# Reading mutations in a minibinder for an AsnC-type protein

The target, an HTH asnC-type domain-containing protein from Bacteroidales: MENITIFADIIRVNISFVILGTSPKEYYSMEILDKTDLQILRVLQNNSRLTTKELAAKVNLSPTPVFERVKRLEANGYIKKYVAVLDPAKLNRGFVVFCSVKLRRLNRDIAAEFTRIVREIPEVTECYNISGDYDYLLKIHAPDMKYYQEFIINVLGTIESMGSLMSTFVMDEVKHEYGIPL

The starting minibinder: MPRKDHSFEVQMIIPKSAAEEIVRGWEEALRDYDERVAREEPDVEFTSDIEVEDLGGGWVLIIVKFRGRRKPRS

In silico complex, binder last:
């Protein structure tokens, strides 16, 4: 039920775009992003350690207007936060597993309980409500298979709403981009 | 009065060459958990089962099932 509603909302947004007679870019740019704002975002998502002076040089502006644009982009939520990208293998967290989870029953209360619990599990770095035969997709970081096996039994296996889980082990990380296409 | 069981199933597809080591890991982890449940929750019966299915092409499907249920009154 919840998955169908979310999917319908995605389709509804696309239909709304057609009815209003505007492209998705034009509809969203009612928030007034210009070419310079987009260029700043492109530079920052690849290197956010630049000084304001260095960023200004890359976008051909003086530092004051660049500083003001960055603050506006932050205040308006286009830049959500700044984080370091870590190397999990060097930190003994290189064993990566994607887990497709099927709850025993899918209703609002059970889903809320599951998501509340999962938010508190540090080994789970990503959790998505998905369409199809499974209800959620988790990304798990662990040191090795032995740790993962114990984690499944002692942590995930104790969650009452859990029905079944399909483990998909990452054999090689072919591509992992943190930026988005702009 | 029967009590509602809690059961859980884990599946994975792995190379056949790794299957014995991975199954032994599951057996060990399940055994350690069973011993802890027996000490800390004696009213609960823990059972488990591991199934291995050859999928061909050098791959196997491992299915780990486990369940806790309250023991009937004697």
């Amino acid at each position: 039920m919840e998955n169908i509603t979310i999917f319908a909302d995605i389709i509804r947004v696309n239909i709304s775009f057609v009815i209003l007679g505007t492209s998705p870019k034009e509809y969203y740019s009612m928030e007034i992003l210009d070419k310079t704002d987009l260029q700043i975002l492109r530079v920052l998502q690849n290197n956010s350690r630049l000084t304001t002076k260095e960023l200004a040089a890359k976008v051909n502006l003086s530092p004051t207007p660049v500083f003001e644009r960055v603050k506006r982009l932050e205040a308006n939520g286009y830049i959500k936060k700044y984080v370091a990208v870590l190397d999990p293998a060097k930190l003994n967290r290189g064993f990566v597993v994607f887990c497709s989870v099927k709850l025993r029953r899918l209703n609002r209360d059970i889903a809320a309980e599951f998501t509340r619990i999962v938010r508190e599990i540090p080994e789970v770095t990503e959790c998505y409500n998905i369409s199809g035969d499974y209800d959620y997709l988790l990304k798990i970081h662990a040191p090795d298979m032995k740790y993962y096996q114990e984690f499944i039994i002692n942590v995930l296996g104790t969650i009452e709403s859990m029905g079944s889980l399909m483990s998909t082990f990452v054999m090689d990380e072919v591509k992992h981009e943190y930026g988005i296409p702009l | 009065m029967p009590r509602k069981d809690h059961s859980f199933e884990v599946q994975m597809i792995i190379p056949k060459s790794a299957a014995e080591e991975i199954v032994r890991g599951w057996e060990e982890a399940l055994r350690d958990y069973d011993e802890r449940v027996a000490r800390e929750e004696p009213d609960v019966e823990f059972t488990s089962d591991i199934e291995v299915e050859d999928l061909g092409g050098g791959w196997v499907l491992i299915i780990v099932k486990f369940r806790g249920r309250r023991k009937p009154r004697s």

The site comprises a target strand (Gly163 to Phe169), a helical surface (Met145 to Thr158) and nearby loops. The binder's first strand pairs with the target strand, while its helix lies against the helical surface. Residues numbered above 100 belong to the target, and the rest to the binder.

All structures and outcomes here are computed predictions, not binding measurements. Each mutant is built from the best design so far, called the reference, and its mutations are kept only if it improves on that design.

## p.Phe8Tyr and p.Glu9Val

Problem: Characterise the predicted binding outcome of these mutations.

Solution: Impaired binding is predicted. Phe8 nestles against Gly157 and Met162 through Leu165. Tyr8 hydrogen-bonds to the backbone of Gly157 and Ile159 but leaves Gly163 through Leu165, possibly a poor exchange. Val9 preserves Glu9's backbone pairing with Gly163 and Leu165.

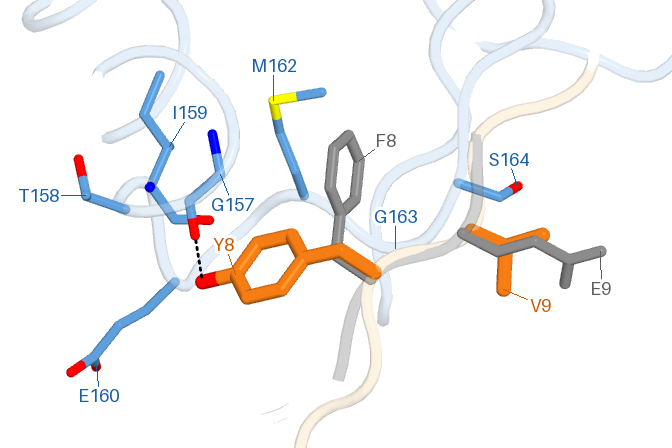
Mutations p.Phe8Tyr and p.Glu9Val near Gly157, Ile159 and Ser164, with old side chains gray, new ones orange and target residues blue. The close-ups each come from a single predicted structure, whose polar contacts are dashed; the description keeps to bonds found in a majority of the models.

## p.Ser7Gly, p.Val10Met and p.Met12Tyr

Problem: Can these mutations be regarded as beneficial for target engagement?

Solution: No, they are predicted to be highly detrimental. In the reference, Val10 touches Ile152, Met12 touches Phe169, and Ser7 is peripheral. The mutant cannot be placed reliably; larger side chains may crowd the paired strands.

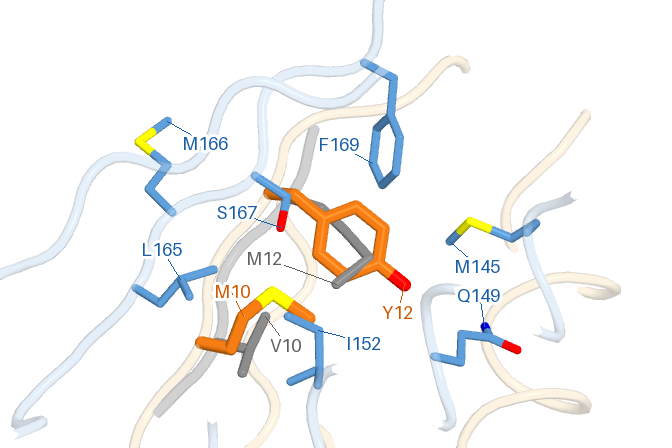
Mutations p.Met12Tyr and p.Val10Met with Ile152, Leu165 and Phe169.

## p.Gln11Thr, p.Met12Leu and p.Phe66Asn

Problem: Is this mutant expected to bind more strongly than the reference, or more weakly?

Solution: Much more weakly, in the prediction. Gln11 normally pairs with Leu165 and Ser167, and Phe66 covers Ile153 and Gly157. No dependable binding arrangement emerges. Replacing that hydrophobic ring with polar asparagine is a plausible cause, though either strand mutation could contribute.

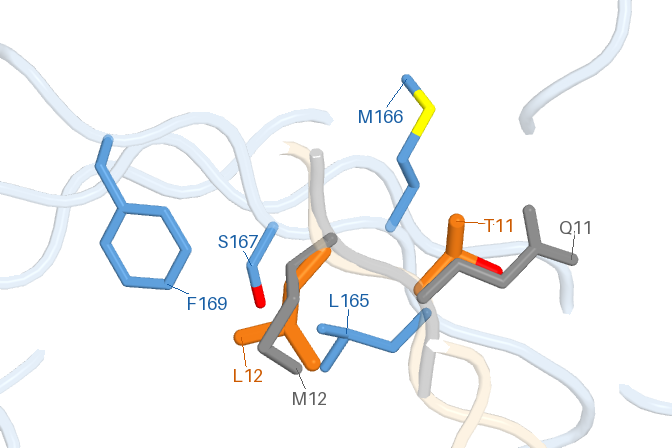
Mutations p.Gln11Thr and p.Met12Leu beside Leu165, Met166, Ser167 and Phe169.

## p.Met12Ile, p.Trp26Leu and p.Arg36Phe

Problem: Characterise the modelled effect on binding.

Solution: Modelled binding is severely impaired, and the mutant's position is uncertain. Leucine probably cannot match Trp26's coverage of Gln149, Ile152 and Ile153, while phenylalanine cannot reproduce Arg36's hydrogen bond to Asn154. Ile12 also alters the side chain facing Phe169.

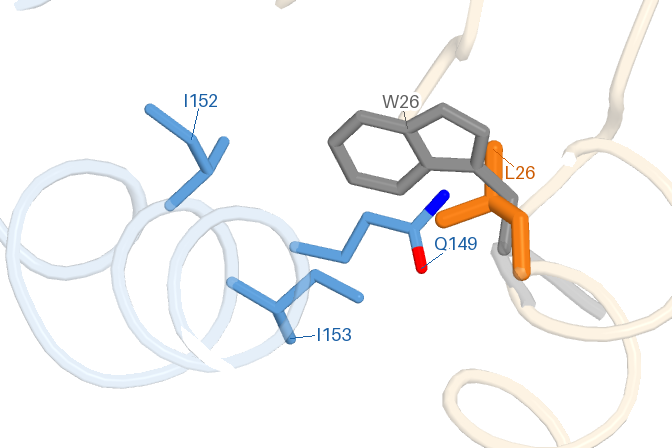
Mutation p.Trp26Leu, overlaid on the reference pose, with Gln149, Ile152 and Ile153.

## p.Phe8Trp, p.Val10Ile and p.Tyr33Pro

Problem: Are these mutations expected to benefit target engagement?

Solution: No, the expected harm is large, and no trustworthy complex results. Proline removes the ring that meets Ile153 and may disrupt the binder's helix. Trp8 and Ile10 also add bulk near Gly157 and Ile152, respectively.

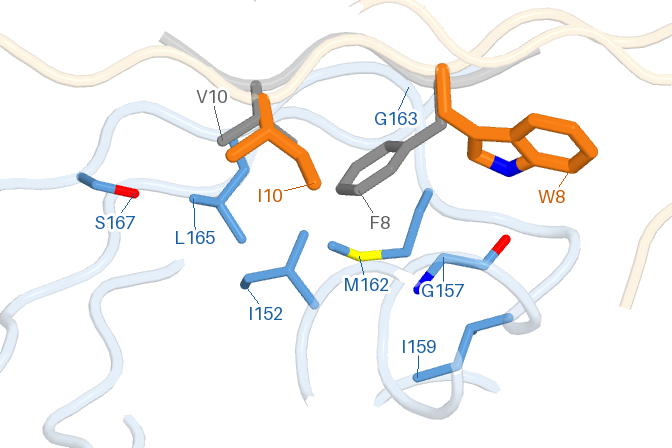
Mutations p.Phe8Trp and p.Val10Ile, overlaid on the reference pose, near Ile152, Gly157 and Leu165.

## p.Val10Leu, p.Glu28Ile and p.Ala29Gln

Problem: Which better describes this mutant, a stronger predicted binder or a weaker one?

Solution: A far weaker predicted binder, without a reliable placement. Glu28 only grazes Lys146, and Ala29 grazes Glu150 and Ile153. Enlarging Ala29, or Val10 opposite Ile152, may hinder close approach.

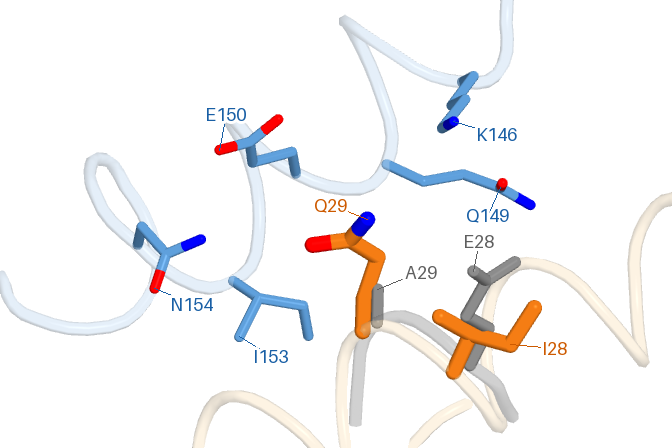
Mutations p.Ala29Gln and p.Glu28Ile facing Lys146, Glu150 and Ile153.

## p.Gln11Arg and p.Ile22Val

Problem: Characterise the computed binding outcome of this pair.

Solution: Computed binding is essentially unchanged, so the reference stays. Arg11 retains the backbone pairing and the contact with Met166. Val22, like Ile22, touches Met145 and hydrogen-bonds through its backbone to Gln149. Backbone bonds can survive such side-chain exchanges.

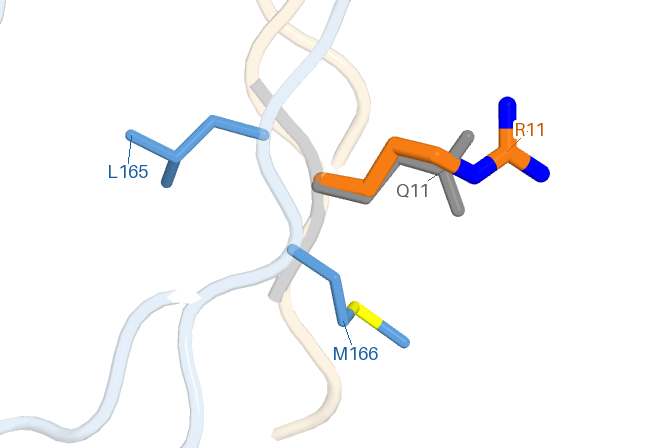
Mutation p.Gln11Arg beside Leu165 and Met166.

## p.Phe8Tyr and p.Gln11Phe

Problem: Can this pair be regarded as beneficial?

Solution: No, it is predicted to be detrimental. Phe11 keeps Gln11's contacts. Tyr8 reaches Leu156 but again abandons Gly163 through Leu165, suggesting that the added hydroxyl displaces the ring from the target strand.

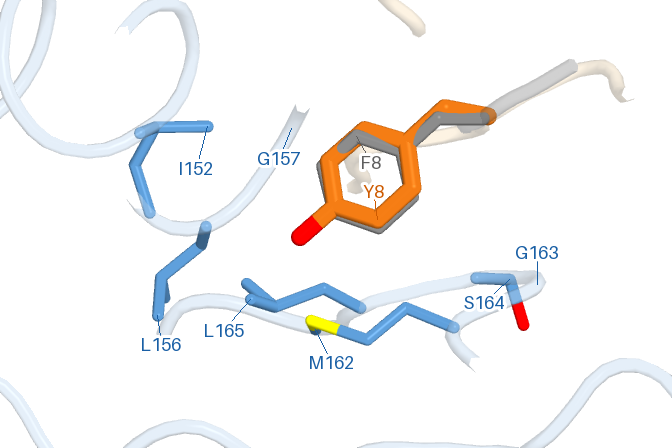
Mutation p.Phe8Tyr among Leu156, Gly157, Met162 and Leu165.

## p.Glu9Arg, p.Val10Gln and p.Ile13Leu

Problem: Is this mutant a stronger or weaker binder in the model?

Solution: A weaker one, as modelled. Gln10 adds contact with Leu165 and a hydrogen bond to Ser167, while Leu13 remains marginal. However, position 9 loses its backbone bond to Gly163, and Phe8 leaves Gly163 and Ser164. The strand pairing appears to fray.

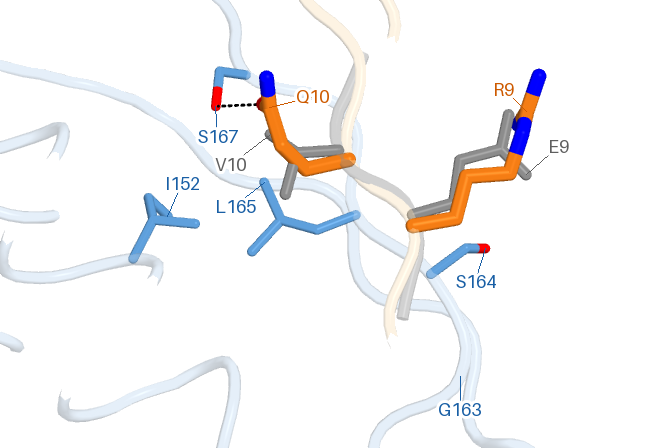
Mutations p.Glu9Arg and p.Val10Gln with Ile152, Gly163, Leu165 and Ser167.

## p.Gln11Arg, p.Asp32Arg and p.Tyr33Phe

Problem: Characterise the predicted binding outcome of this combination.

Solution: Improved binding is predicted, and this mutant becomes the reference. Asp32 sits near the similarly charged Glu150; Arg32 forms a salt bridge with it instead, despite approaching positive Lys146. Phe33 keeps Ile153 and adds Thr158. Since Arg11 preserves the old contacts, the helix mutations are the likelier contributors, although neither is tested alone.

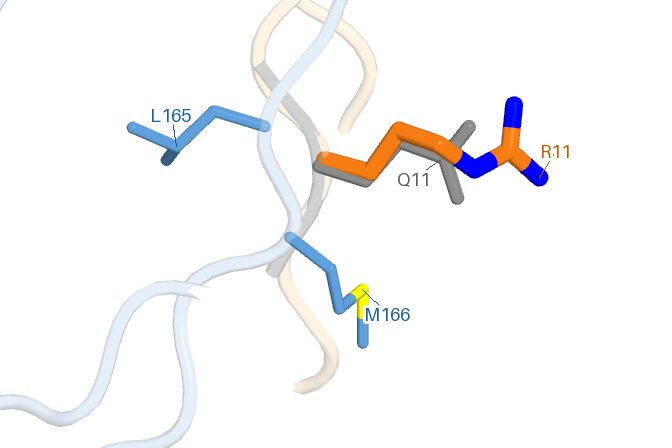
Mutation p.Gln11Arg alongside Leu165 and Met166.

## p.Met1Leu and p.Ala29Val

Problem: Should these mutations be expected to help target engagement?

Solution: No, they are predicted to be strongly detrimental. Leu1 loses only a faint contact with Thr158. Val29 touches Gln149 and Ile153 as well as Ala29's partner, Glu150. Those extra contacts may reflect crowding between the helices.

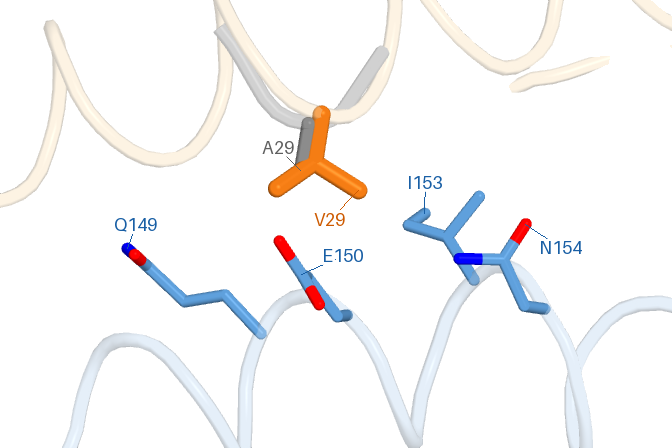
Mutation p.Ala29Val facing Gln149, Glu150, Ile153 and Asn154.

## p.Arg3Pro and p.Met12Glu

Problem: Which is predicted for this mutant, stronger or weaker binding?

Solution: Stronger binding is predicted, making it the new reference. Pro3 gives up close contact with Glu160 but removes a positive charge near Arg104, plausibly relieving repulsion. Glu12 still lies against Phe169, and His6 switches its hydrogen bond from the backbone of Gly157 to that of Met162. The mutations' individual contributions are unresolved.

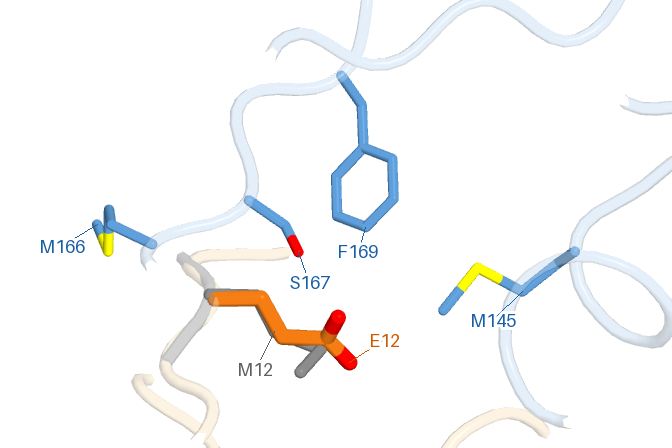
Mutation p.Met12Glu near Met145, Ser167 and Phe169.

## p.Arg11Trp, p.Gly25Leu and p.Phe66Met

Problem: Characterise the expected effect on binding.

Solution: Binding is expected to be impaired. Trp11 gains Met166 and Leu25 gains Lys146, but Met66 merely brushes Ile153, whereas Phe66 covers both Ile153 and Gly157. Val10 also loses Ile152. The new contacts apparently cannot compensate for a looser hydrophobic centre.

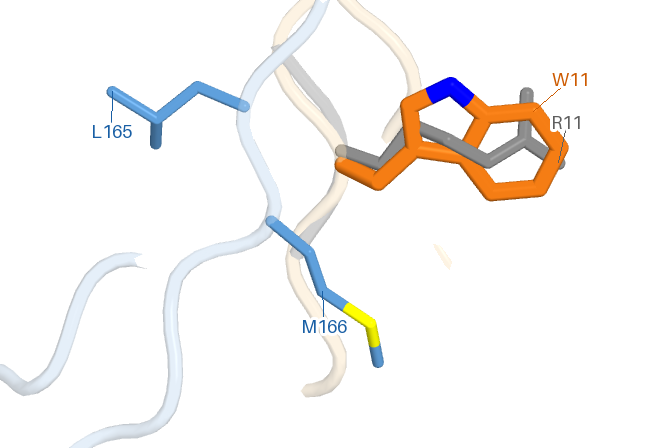
Mutation p.Arg11Trp next to Leu165 and Met166.

## p.Glu9Phe, p.Leu30Phe and p.Arg32Ser

Problem: Can this combination be considered beneficial?

Solution: No, it is detrimental in the model. Phe9 preserves the strand pairing, and Phe30 still meets Ile153. Ser32 makes no lasting target contact, so the lost Glu150 salt bridge is a reasonable suspect. Val10 and Phe33 also lose Ile152 and Thr158, respectively.

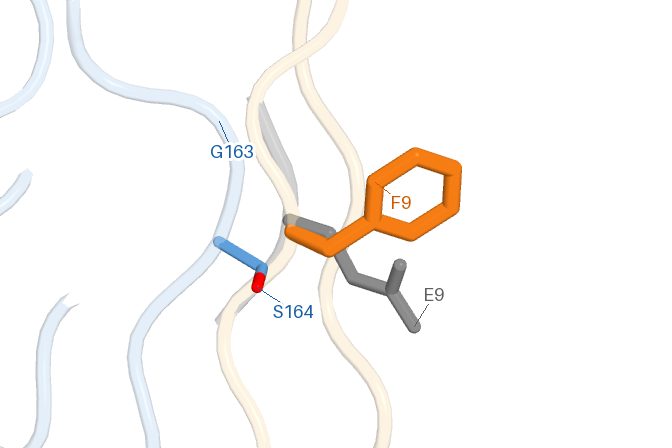
Mutation p.Glu9Phe beside Gly163 and Ser164.

## p.Phe8Leu, p.Trp26Phe and p.Ala29Ile

Problem: Should this mutant bind more strongly than the reference, or more weakly?

Solution: Far more weakly, by prediction. Leu8 loses Ile152 and Leu165, and Phe26 also loses Ile152. Ile29 adds contact with Ile153, as Val29 does. Together they probably underfill the space around Ile152 while crowding the helices.

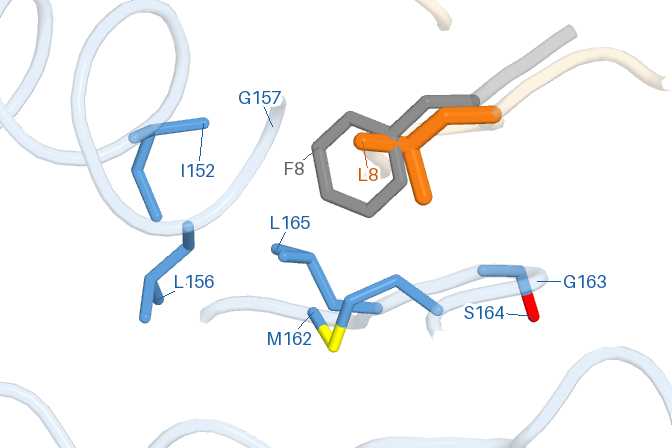
Mutation p.Phe8Leu among Ile152, Gly157, Met162 and Leu165.

## p.Glu9Ala and p.Ala29Gln

Problem: Characterise the modelled binding outcome of this pair.

Solution: Modelled binding is impaired. Ala9 keeps the backbone pairing but loses Ser164. Gln29 touches Gln149 and Glu150, just as alanine does, yet Arg32's salt bridge disappears. The longer side chain may interfere with that neighbouring interaction.

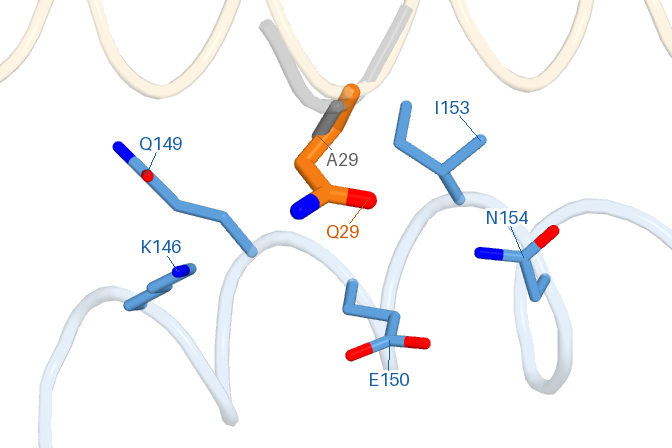
Mutation p.Ala29Gln facing Gln149, Glu150 and Ile153.

## p.Pro3Trp, p.Glu9Met and p.Phe33Val

Problem: Are these mutations likely to benefit target engagement?

Solution: No, they are computed to be detrimental. Trp3 finds no steady partner, and Met9 reproduces Glu9's contacts. Val33 retains Ile153 but loses Asn154 and Thr158, suggesting it is too short. His6 also loses its bond to Met162.

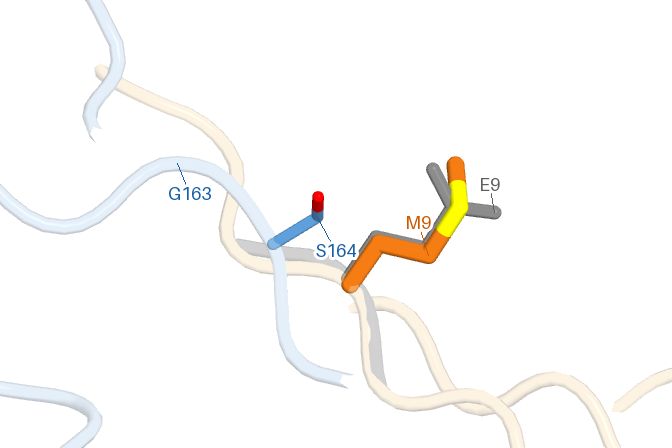
Mutation p.Glu9Met alongside Gly163 and Ser164.

## What the target wants

The best design carries p.Arg3Pro, p.Gln11Arg, p.Met12Glu, p.Asp32Arg and p.Tyr33Phe. Its interface is confidently modelled, and its predicted binding is far better than the starting design's.

Final sequence: MPPKDHSFEVREIIPKSAAEEIVRGWEEALRRFDERVAREEPDVEFTSDIEVEDLGGGWVLIIVKFRGRRKPRS

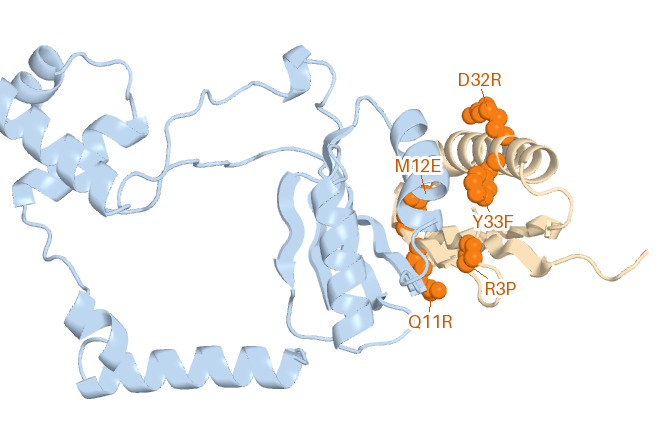
The whole final complex, with the target pale blue, the binder pale orange and side chains differing from the start shown as orange spheres.

Because every mutant combines mutations, preferences at individual positions remain inferences. The predictions favor a strand whose positions 9 and 11 pair with Gly163, Leu165 and Ser167, with Glu12 and Ile14 against Phe169. Every mutant replacing Glu9 fares worse, although its contacts do not fully explain why.

They also favor a closely fitted hydrophobic centre around Ile152, Ile153 and Gly157: aromatic Phe8, Trp26, Phe33 and Phe66, supported by compact Val10 and by Leu30. Position 29 appears to need something as small as alanine. At the edges, the favored design offers positive Arg32 to Glu150, a hydrogen bond from Arg36 to Asn154, and an uncharged position 3 in place of the arginine near Arg104.

The predictions argue against resizing Phe8, enlarging positions 10 or 29, shrinking the other central aromatics, putting proline in the helix, and sacrificing the salt bridge.